The target is a DUF1566 domain-containing protein from Burkholderiales.

Target sequence: MSHADQAATAAPAASPSLKTIPATIGAPFEGGIYAGIARGQNGQPDEHLILLPGDEKLNWDAAVAFAAAAGGRLPTRREQSLLFANLKEEFKEAWYWSGEQHEVDTDYAWYQYFYDGSQDTLRKSVAGRARAVRSIAI

Starting minibinder: MKEYGLNLEEIAKAILEEAADNDDEQELISNAFESFREVIAEENPEELTEDEIDDLEVEFIRIYRKLVREKLQ

Structure prediction before any mutation:
């Protein structure tokens, strides 16, 4: 008989955040800039999105590694839409890599053009721009 | 303002004309990044910083995407 009885009283859930959420999008928060709430998909909870410091021009594989080294990841396309709406001023008006690969042709990955918010794919060998994000449970 | 004697629209039209047989938008746009860098190297080899070239590239790609979409649509 294990001593896991106490742990069994509550299934692990996403840890709720007890942090004080900034009242203002764009405020410093958790080592970055608060971008707002990113809506969850497929039954996943909504999360607070943080834009991390650093902005580099890199091919896609290097961009993925850069974001991981910054303690985060590349944003999803949905998160890039949120970043365009909420924190456009933190980006150059250029193409920024997302973390999403083309569904069929893995030589290509998705980006967002931060001039107009449009999204499309480019060959991963292209040096695009990269900024990392991180999520925090609500 | 960084002009440098470049006409980005004329450059974009020339690059698109050289790729006339290609009708894959993503391939055309992806290839254009390298093509633009080659043109810049030939026409203004010594006067631009990397940041200035990056700014021109962004504007060039915006123009080029518009031309490609007009051609393919």
């Amino acid at each position: 008989m294990s001593h896991a009885d106490q742990a069994a009283t509550a299934a692990p859930a996403a840890s709720p955040s007890l942090k004080t959420i900034p009242a203002t999008i764009g405020a410093p928060f958790e080592g970055g800039i608060y971008a707002g709430i990113a809506r969850g998909q497929n039954g996943q909870p909504d999360e607070h999105l943080i834009l991390l410091p650093g902005d580099e021009k890199l091919n896609w594989d290097a961009a993925v590694a850069f974001a991981a080294a910054a303690g985060g990841r590349l944003p999803t396309r949905r998160e890039q839409s949120l970043l365009f709406a909420n924190l456009k001023e933190e980006f150059k008006e250029a193409w920024y890599w997302s973390g999403e690969q083309h569904e069929v042709d893995t030589d290509y990955a998705w980006y967002q053009y931060f001039y107009d918010g449009s999204q499309d794919t480019l060959r991963k060998s292209v040096a695009g721009r990269a900024r990392a994000v991180r999520s925090i449970a609500i | 303002m960084k002009e440098y004697g470049l006409n980005l629209e004329e450059i974009a039209k020339a690059i698109l004309e050289e790729a006339a047989d290609n009708d894959d938008e993503q391939e055309l746009i992806s290839n254009a990044f390298e093509s633009f860098r080659e043109v810049i190297a030939e026409e203004n080899p010594e006067e631009l910083t990397e940041d200035e070239i990056d700014d021109l590239e962004v504007e060039f790609i915006r123009i080029y995407r518009k031309l490609v979409r007009e051609k393919l649509q």

Every structure and binding verdict here comes from computation rather than experiment.

The first candidate makes the binder edits F33Y/V58A/I61L/R65Q. In the starting design, F33 lies against target W95, L122 and V126, V58 against target A94 and W95, and I61 against that same tryptophan, while R65 hydrogen-bonds to target S118. In a word, the prediction is neutral. The binder shifts: Y33 and Q65 hydrogen-bond to target W95 and Y111, A58 meets target Y113, and L61 meets target Y111 and L122. New salt bridges elsewhere may offset lost contacts. The starting design remains the template, the best so far, on which edits are made.

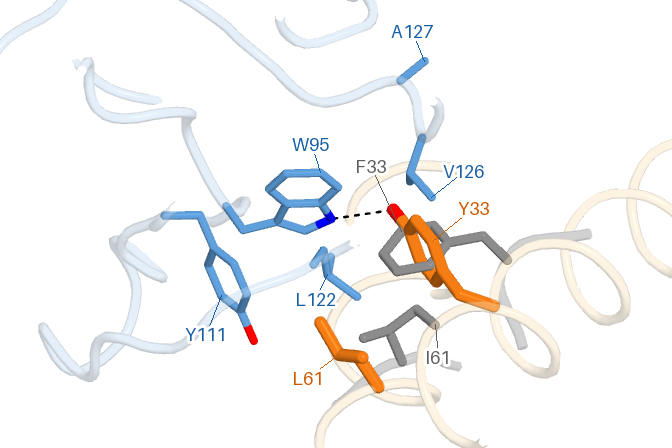
F33Y and I61L near target W95, Y111, L122 and V126, with old side chains gray, new ones orange and target residues blue. Each close-up shows one of several predicted models, with close polar atoms joined by dashes; the discussion ignores those that don't recur across predictions.

Next comes S30D/E57R/R62K/R69H. Binder S30 hydrogen-bonds to the backbone of target R123, E57 pairs with target K57, R62 rests on target Y115, and R69 grazes target D120. Versus the template, this candidate is predicted to bind far worse. No reliable placement emerges. An arginine facing target K57 may be repelled, but no edit is isolated.

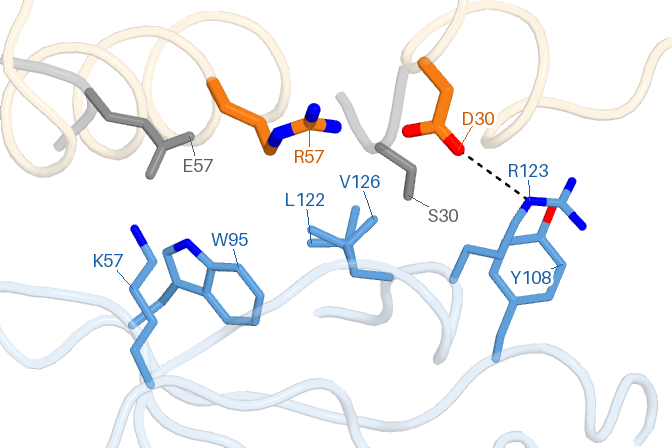
S30D and E57R beside target K57, W95 and R123.

In Q26M/N31D/F33A/V39I, the binder's Q26 and N31 start with hydrogen bonds to target D120 and R123, respectively. F33 covers the patch around target W95, and V39 has no lasting partner. These edits are expected to lower affinity sharply. The binder cannot be placed with confidence, so contacts do not reveal the cause.

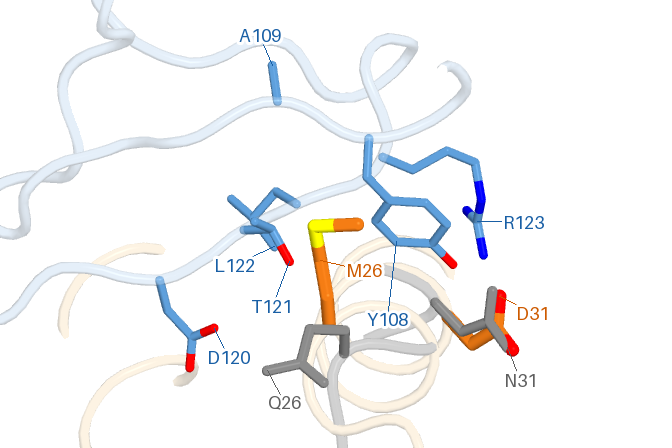
Q26M and N31D, laid onto the template's pose, near target Y108, D120 and R123.

Consider E27M/E57A/I61V/R65K. Binder E27 skims target Y108 and R123, E57 bridges to target K57, I61 touches target W95, and R65 bonds to target S118. With these edits, predicted binding weakens greatly. The complex has no dependable geometry. Alanine cannot keep the salt bridge, one possible cost among several.

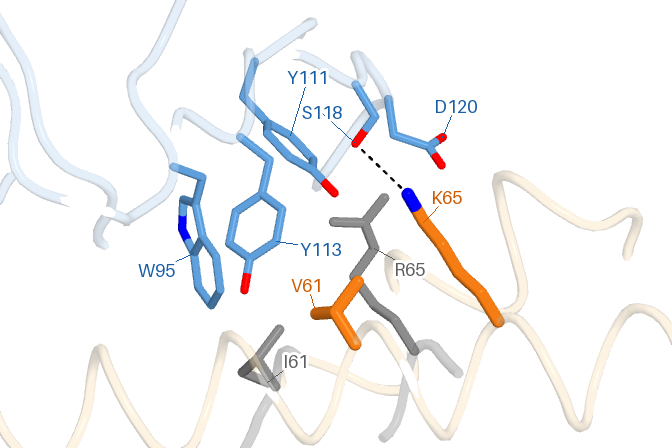
R65K and I61V with target W95, Y111, Y113 and S118.

Q26L changes a glutamine in the binder's second helix that hydrogen-bonds to target D120. Its computed consequence for complex formation is a loss. Leucine settles against target Y108 and T121, and salt bridges appear elsewhere, but the hydrogen bond goes and binder I29 leaves target L122. In this template, the gains apparently do not cover the losses.

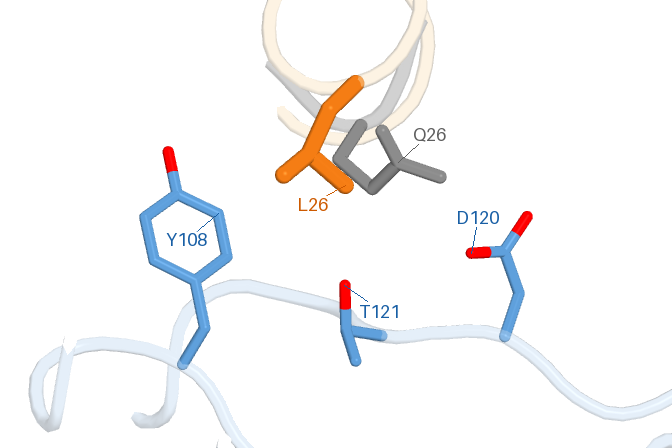
Q26L beside target Y108, D120 and T121.

Q26M/F33V/D54W/V58L spans two binder helices. Q26 bonds to target D120, F33 and V58 both touch target W95, and D54 pairs with target K57. Relative to the template, the modelled interaction is much weaker. No clear binding mode remains. Trading a salt-bridging aspartate for bulky tryptophan may contribute.

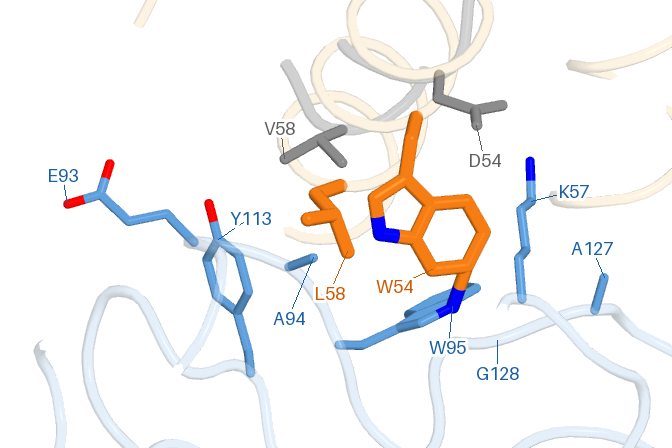
D54W and V58L near target K57, A94, W95 and Y113.

R65N shortens the arginine in the binder's third helix that hydrogen-bonds to target S118. The one-word prediction is worse. Asparagine finds no lasting partner, probably because it lacks the reach.

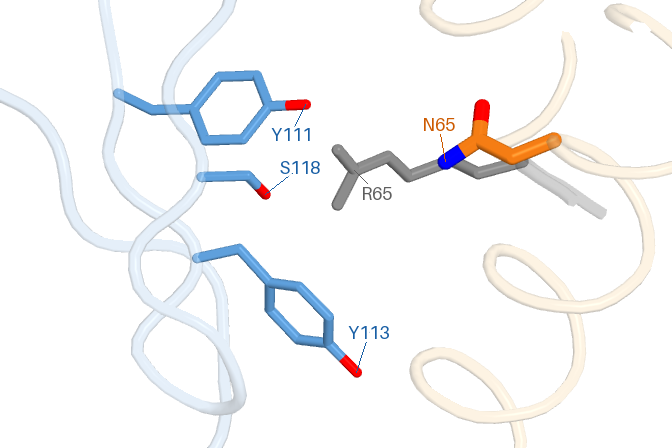
R65N with target Y111, Y113 and S118.

R65T replaces the same partner of target S118 with a small, branched residue. Against the template, it is predicted to bind worse. Threonine touches target W95, and new salt bridges form elsewhere. Like asparagine, though, it makes no hydrogen bond to the target, whereas the longer glutamine in the first candidate does. Polar reach seems to matter here.

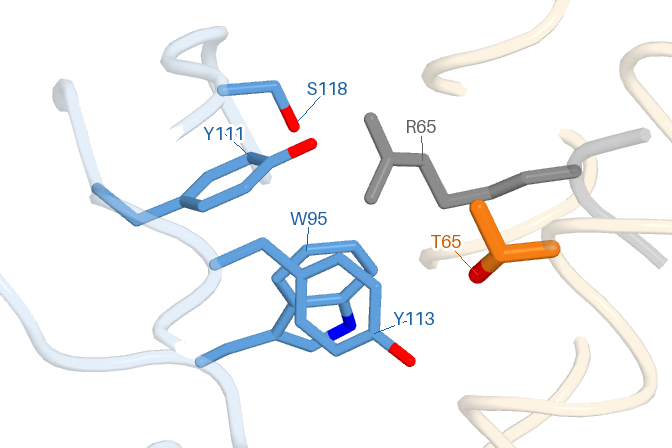
R65T with target W95, Y111, Y113 and S118.

S30F puts a ring in the binder's second helix, where serine nestles against target R123 and bonds to its backbone. The edit is expected to lower affinity greatly. No trustworthy pose results. Phenylalanine has no hydroxyl for that bond and is probably too large to sit so near the target's main chain.

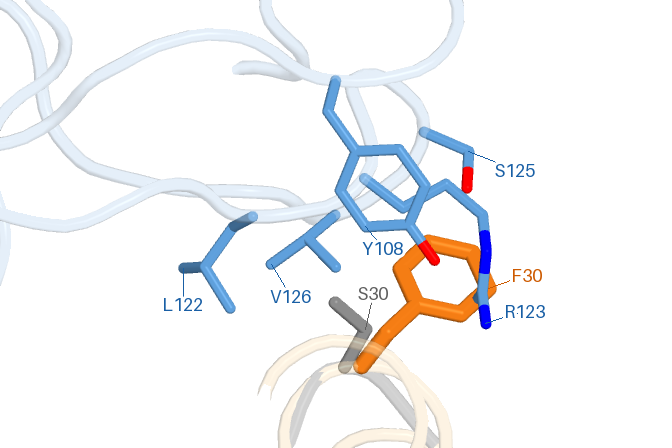
S30F, laid onto the template's pose, near target L122, R123 and S125.

Now take E25R/I29E/S30F/D54Q. Binder E25 sits near the like-charged target D120, I29 touches target L122, S30 holds target R123, and D54 pairs with target K57. With these edits, computed binding weakens severely. The binder's placement is again uncertain. S30F alone suffices for such a loss, so we learn little about the other edits.

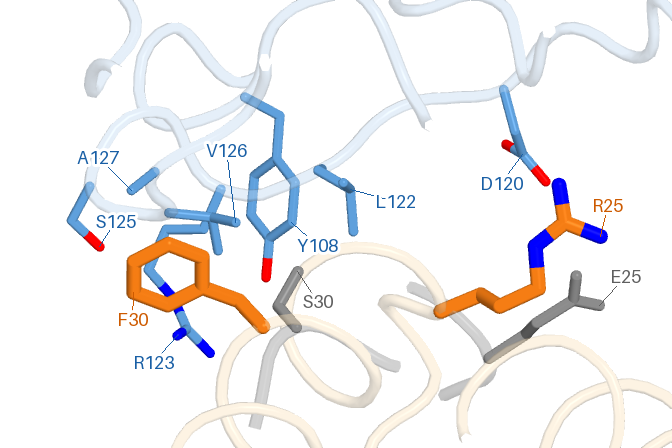
S30F and E25R, laid onto the template's pose, near target D120, L122 and R123.

F33A/R37Q alters the binder's second helix, where F33 covers target W95, L122 and V126 and R37 lies near the positive charge of target K57. The predicted result for the complex is a gain, and this becomes the template. A33 only brushes target V126, while Q37 hydrogen-bonds to the backbone of target A127. The binder shifts, letting its E34 pair with target R123, bond to target S125 and touch target V126. Binder Q26 gives up its bond to target D120, and I29 loosens from target L122. Less bulk and less repulsion plausibly allow this reseating, though neither edit is tested alone.

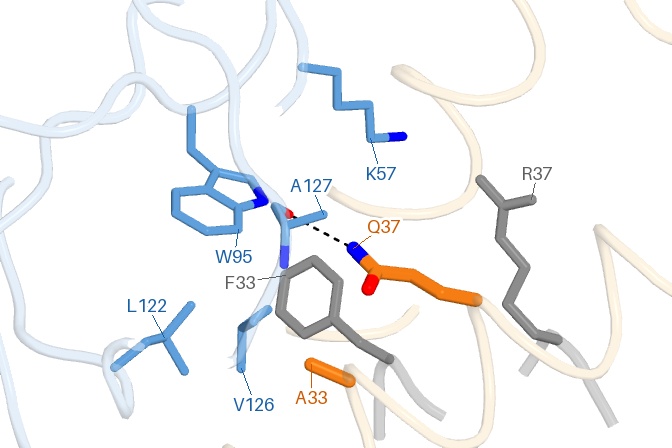
F33A and R37Q among target K57, W95, V126 and A127.

I29A/I61G trims two binder isoleucines, with I29 now only grazing target L122 and I61 grazing target W95 and Y113. Relative to the template, the modelled interaction is neither stronger nor weaker, so the edits are not kept. The smaller residues still make glancing contacts, and binder R62 picks up target Y115. The isoleucines seem to contribute little in this pose.

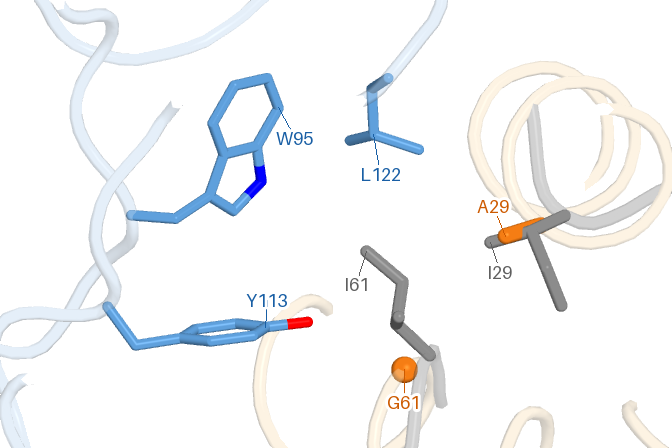
I61G and I29A near target W95, Y113 and L122.

I61L moves the branch point of the binder side chain that skims target W95 and Y113. Summed up in a word, the prediction is better, and the edit joins the template. Leucine rests against target Y113, and binder R65 gains a hydrogen bond to the backbone of target T121. Since the size is unchanged, a better fit to the aromatic ring is the likely reason.

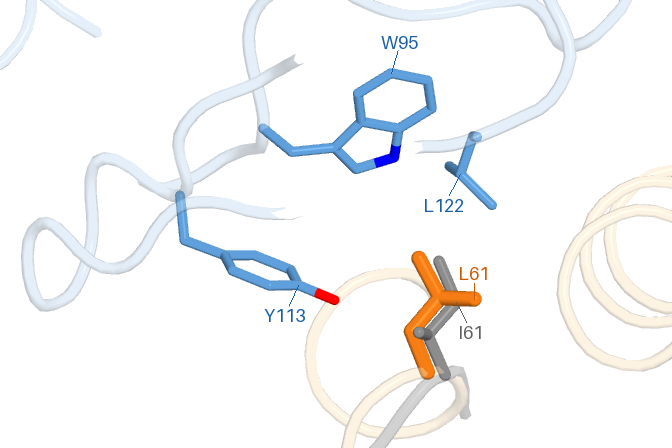
I61L beside target W95, Y113 and L122.

In M1H/I29L/D51E/R62W, binder M1 starts against target Y115, I29 grazes target L122, D51 pairs with target K92, and R62 has no stable partner. Versus the template, this candidate is predicted to bind worse. H1, E51 and W62 make no lasting contact, and L29 stays marginal. Binder E27 also loses its bonds to target Y108 and R123. Any of these losses could matter. Notice that keeping a charge need not keep its salt bridge.

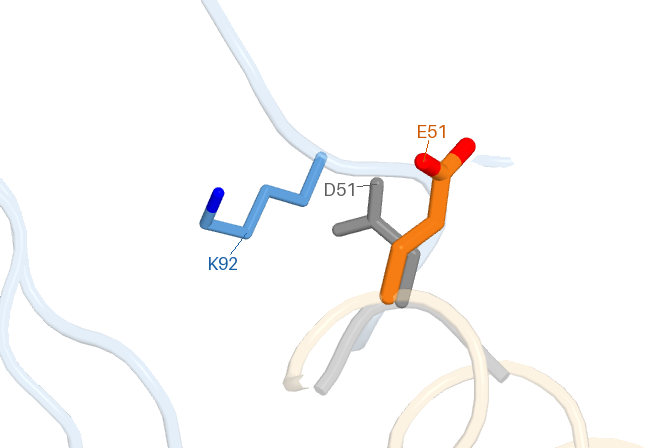
D51E with target K92.

N7D/Q26M/N31D/D55K starts from a binder loop residue, N7, with no steady partner. Q26 touches target Y108 and bonds to target T121, N31 bonds to target R123, and D55 sits near the like-charged target E93. The set is expected to raise affinity and becomes the template. M26 lies against target H102 and Y108, D31 forms a salt bridge with target R123, and K55 forms one with target E93. Binder D7 stays free, and E27 loses its bonds. Better charge matching probably helps, but credit cannot be divided. Q26M and N31D also appear in an earlier losing candidate, so context seems important.

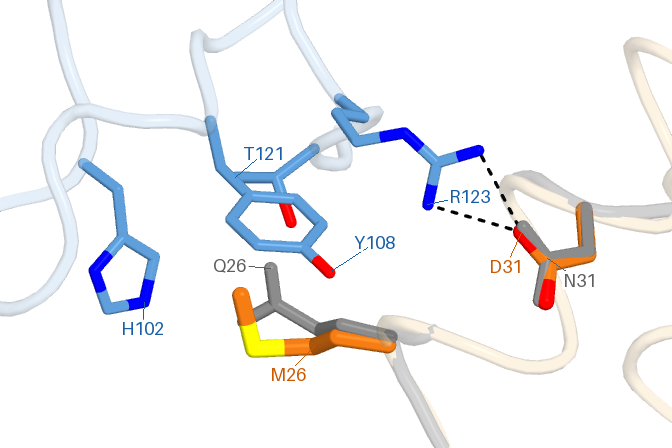
Q26M and N31D near target H102, Y108, T121 and R123.

Turn to E27K/E34R/E57D/R65E. Binder E27 skims target Y108 and R123, E34 engages target R123, S125 and V126, and E57 pairs with target K57. R65 bridges to target D120 and bonds to target Y111 and T121. With these edits, predicted binding weakens greatly. D57 keeps its bridge, but R34 holds only target S125, K27 faces the positive target R123, and E65 faces the negative target D120. The charge reversals are the likely cause.

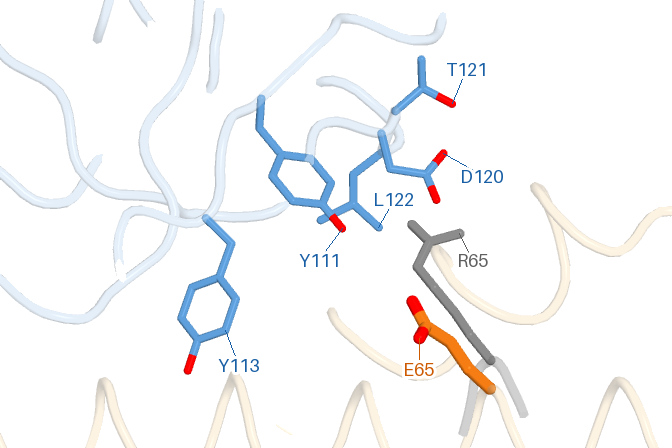
R65E among target Y111, D120 and T121.

E34L/D51A/L61I/R65Q changes binder E34, D51 and R65, which pair with target R123, K92 and D120, respectively, along with L61, which rests on target Y113. The computed effect on complex formation is a loss. L34 retains only target V126, A51 has no steady partner, I61 makes glancing contacts, and Q65 hydrogen-bonds to target D120. Binder K55 also parts from target E93. Lost salt bridges and looser packing probably add up.

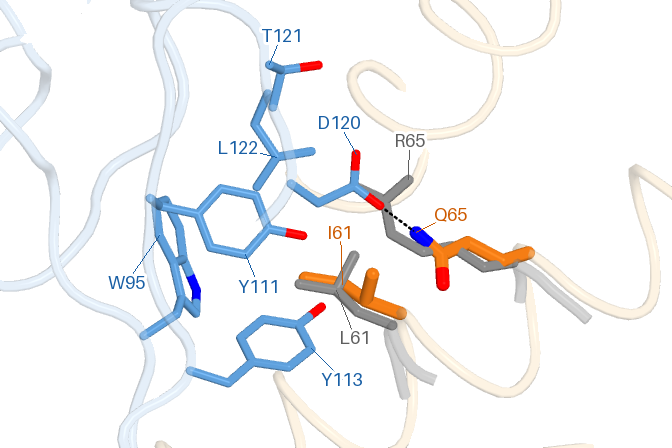
R65Q and L61I near target W95, Y111, Y113 and D120.

S30F is now made on the current template, whose serine still bonds to the backbone of target R123. Relative to that template, the modelled interaction is far weaker. No convincing pose appears, suggesting that the newer contacts cannot make up for a ring at this position.

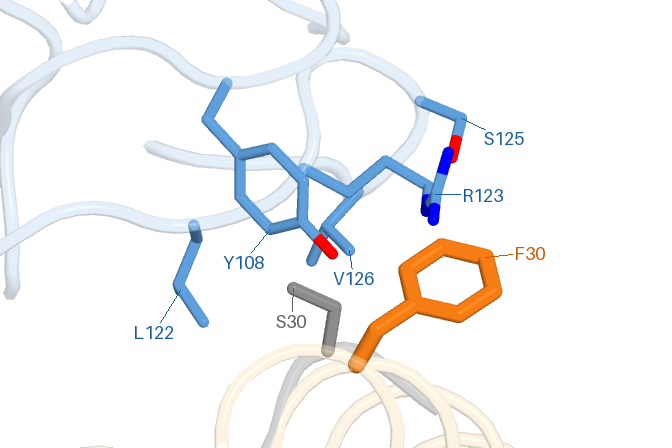
S30F beside target Y108, R123, S125 and V126.

The best design overall carries N7D/Q26M/N31D/F33A/R37Q/D55K/I61L. It is predicted to bind far better than the start, with a confidently modelled interface.

Final sequence: MKEYGLDLEEIAKAILEEAADNDDEMELISDAAESFQEVIAEENPEELTEDEIDKLEVEFLRIYRKLVREKLQ

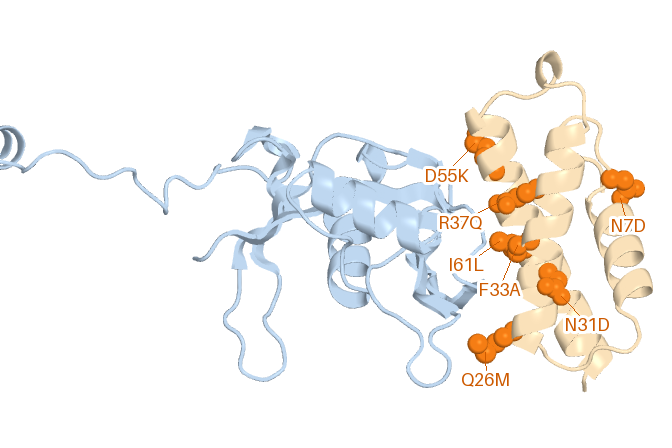
The whole final complex, with the target pale blue, the binder pale orange and side chains that differ from the start as orange spheres.

On the binder's second helix, the predictions favor a small serine at 30 for the backbone of target R123, with acids at 31 and 34 for its side chain. They also favor methionine at 26 against target H102 and Y108, and alanine at 33 by target V126 together with a neutral glutamine at 37 for the backbone of target A127. Most of these preferences come from grouped edits.

On the third helix, the predictions favor matched charges: acids at binder 50, 51, 54 and 57 facing target R129, K92 and K57, and lysine at binder 55 facing target E93. Leucine at binder 61 suits target Y113, and a long arginine at binder 65 reaches target Y111, D120 and T121. The predictions argue against bulk at binder 30, short side chains at 65, and removing or reversing charges that already have a partner on the target.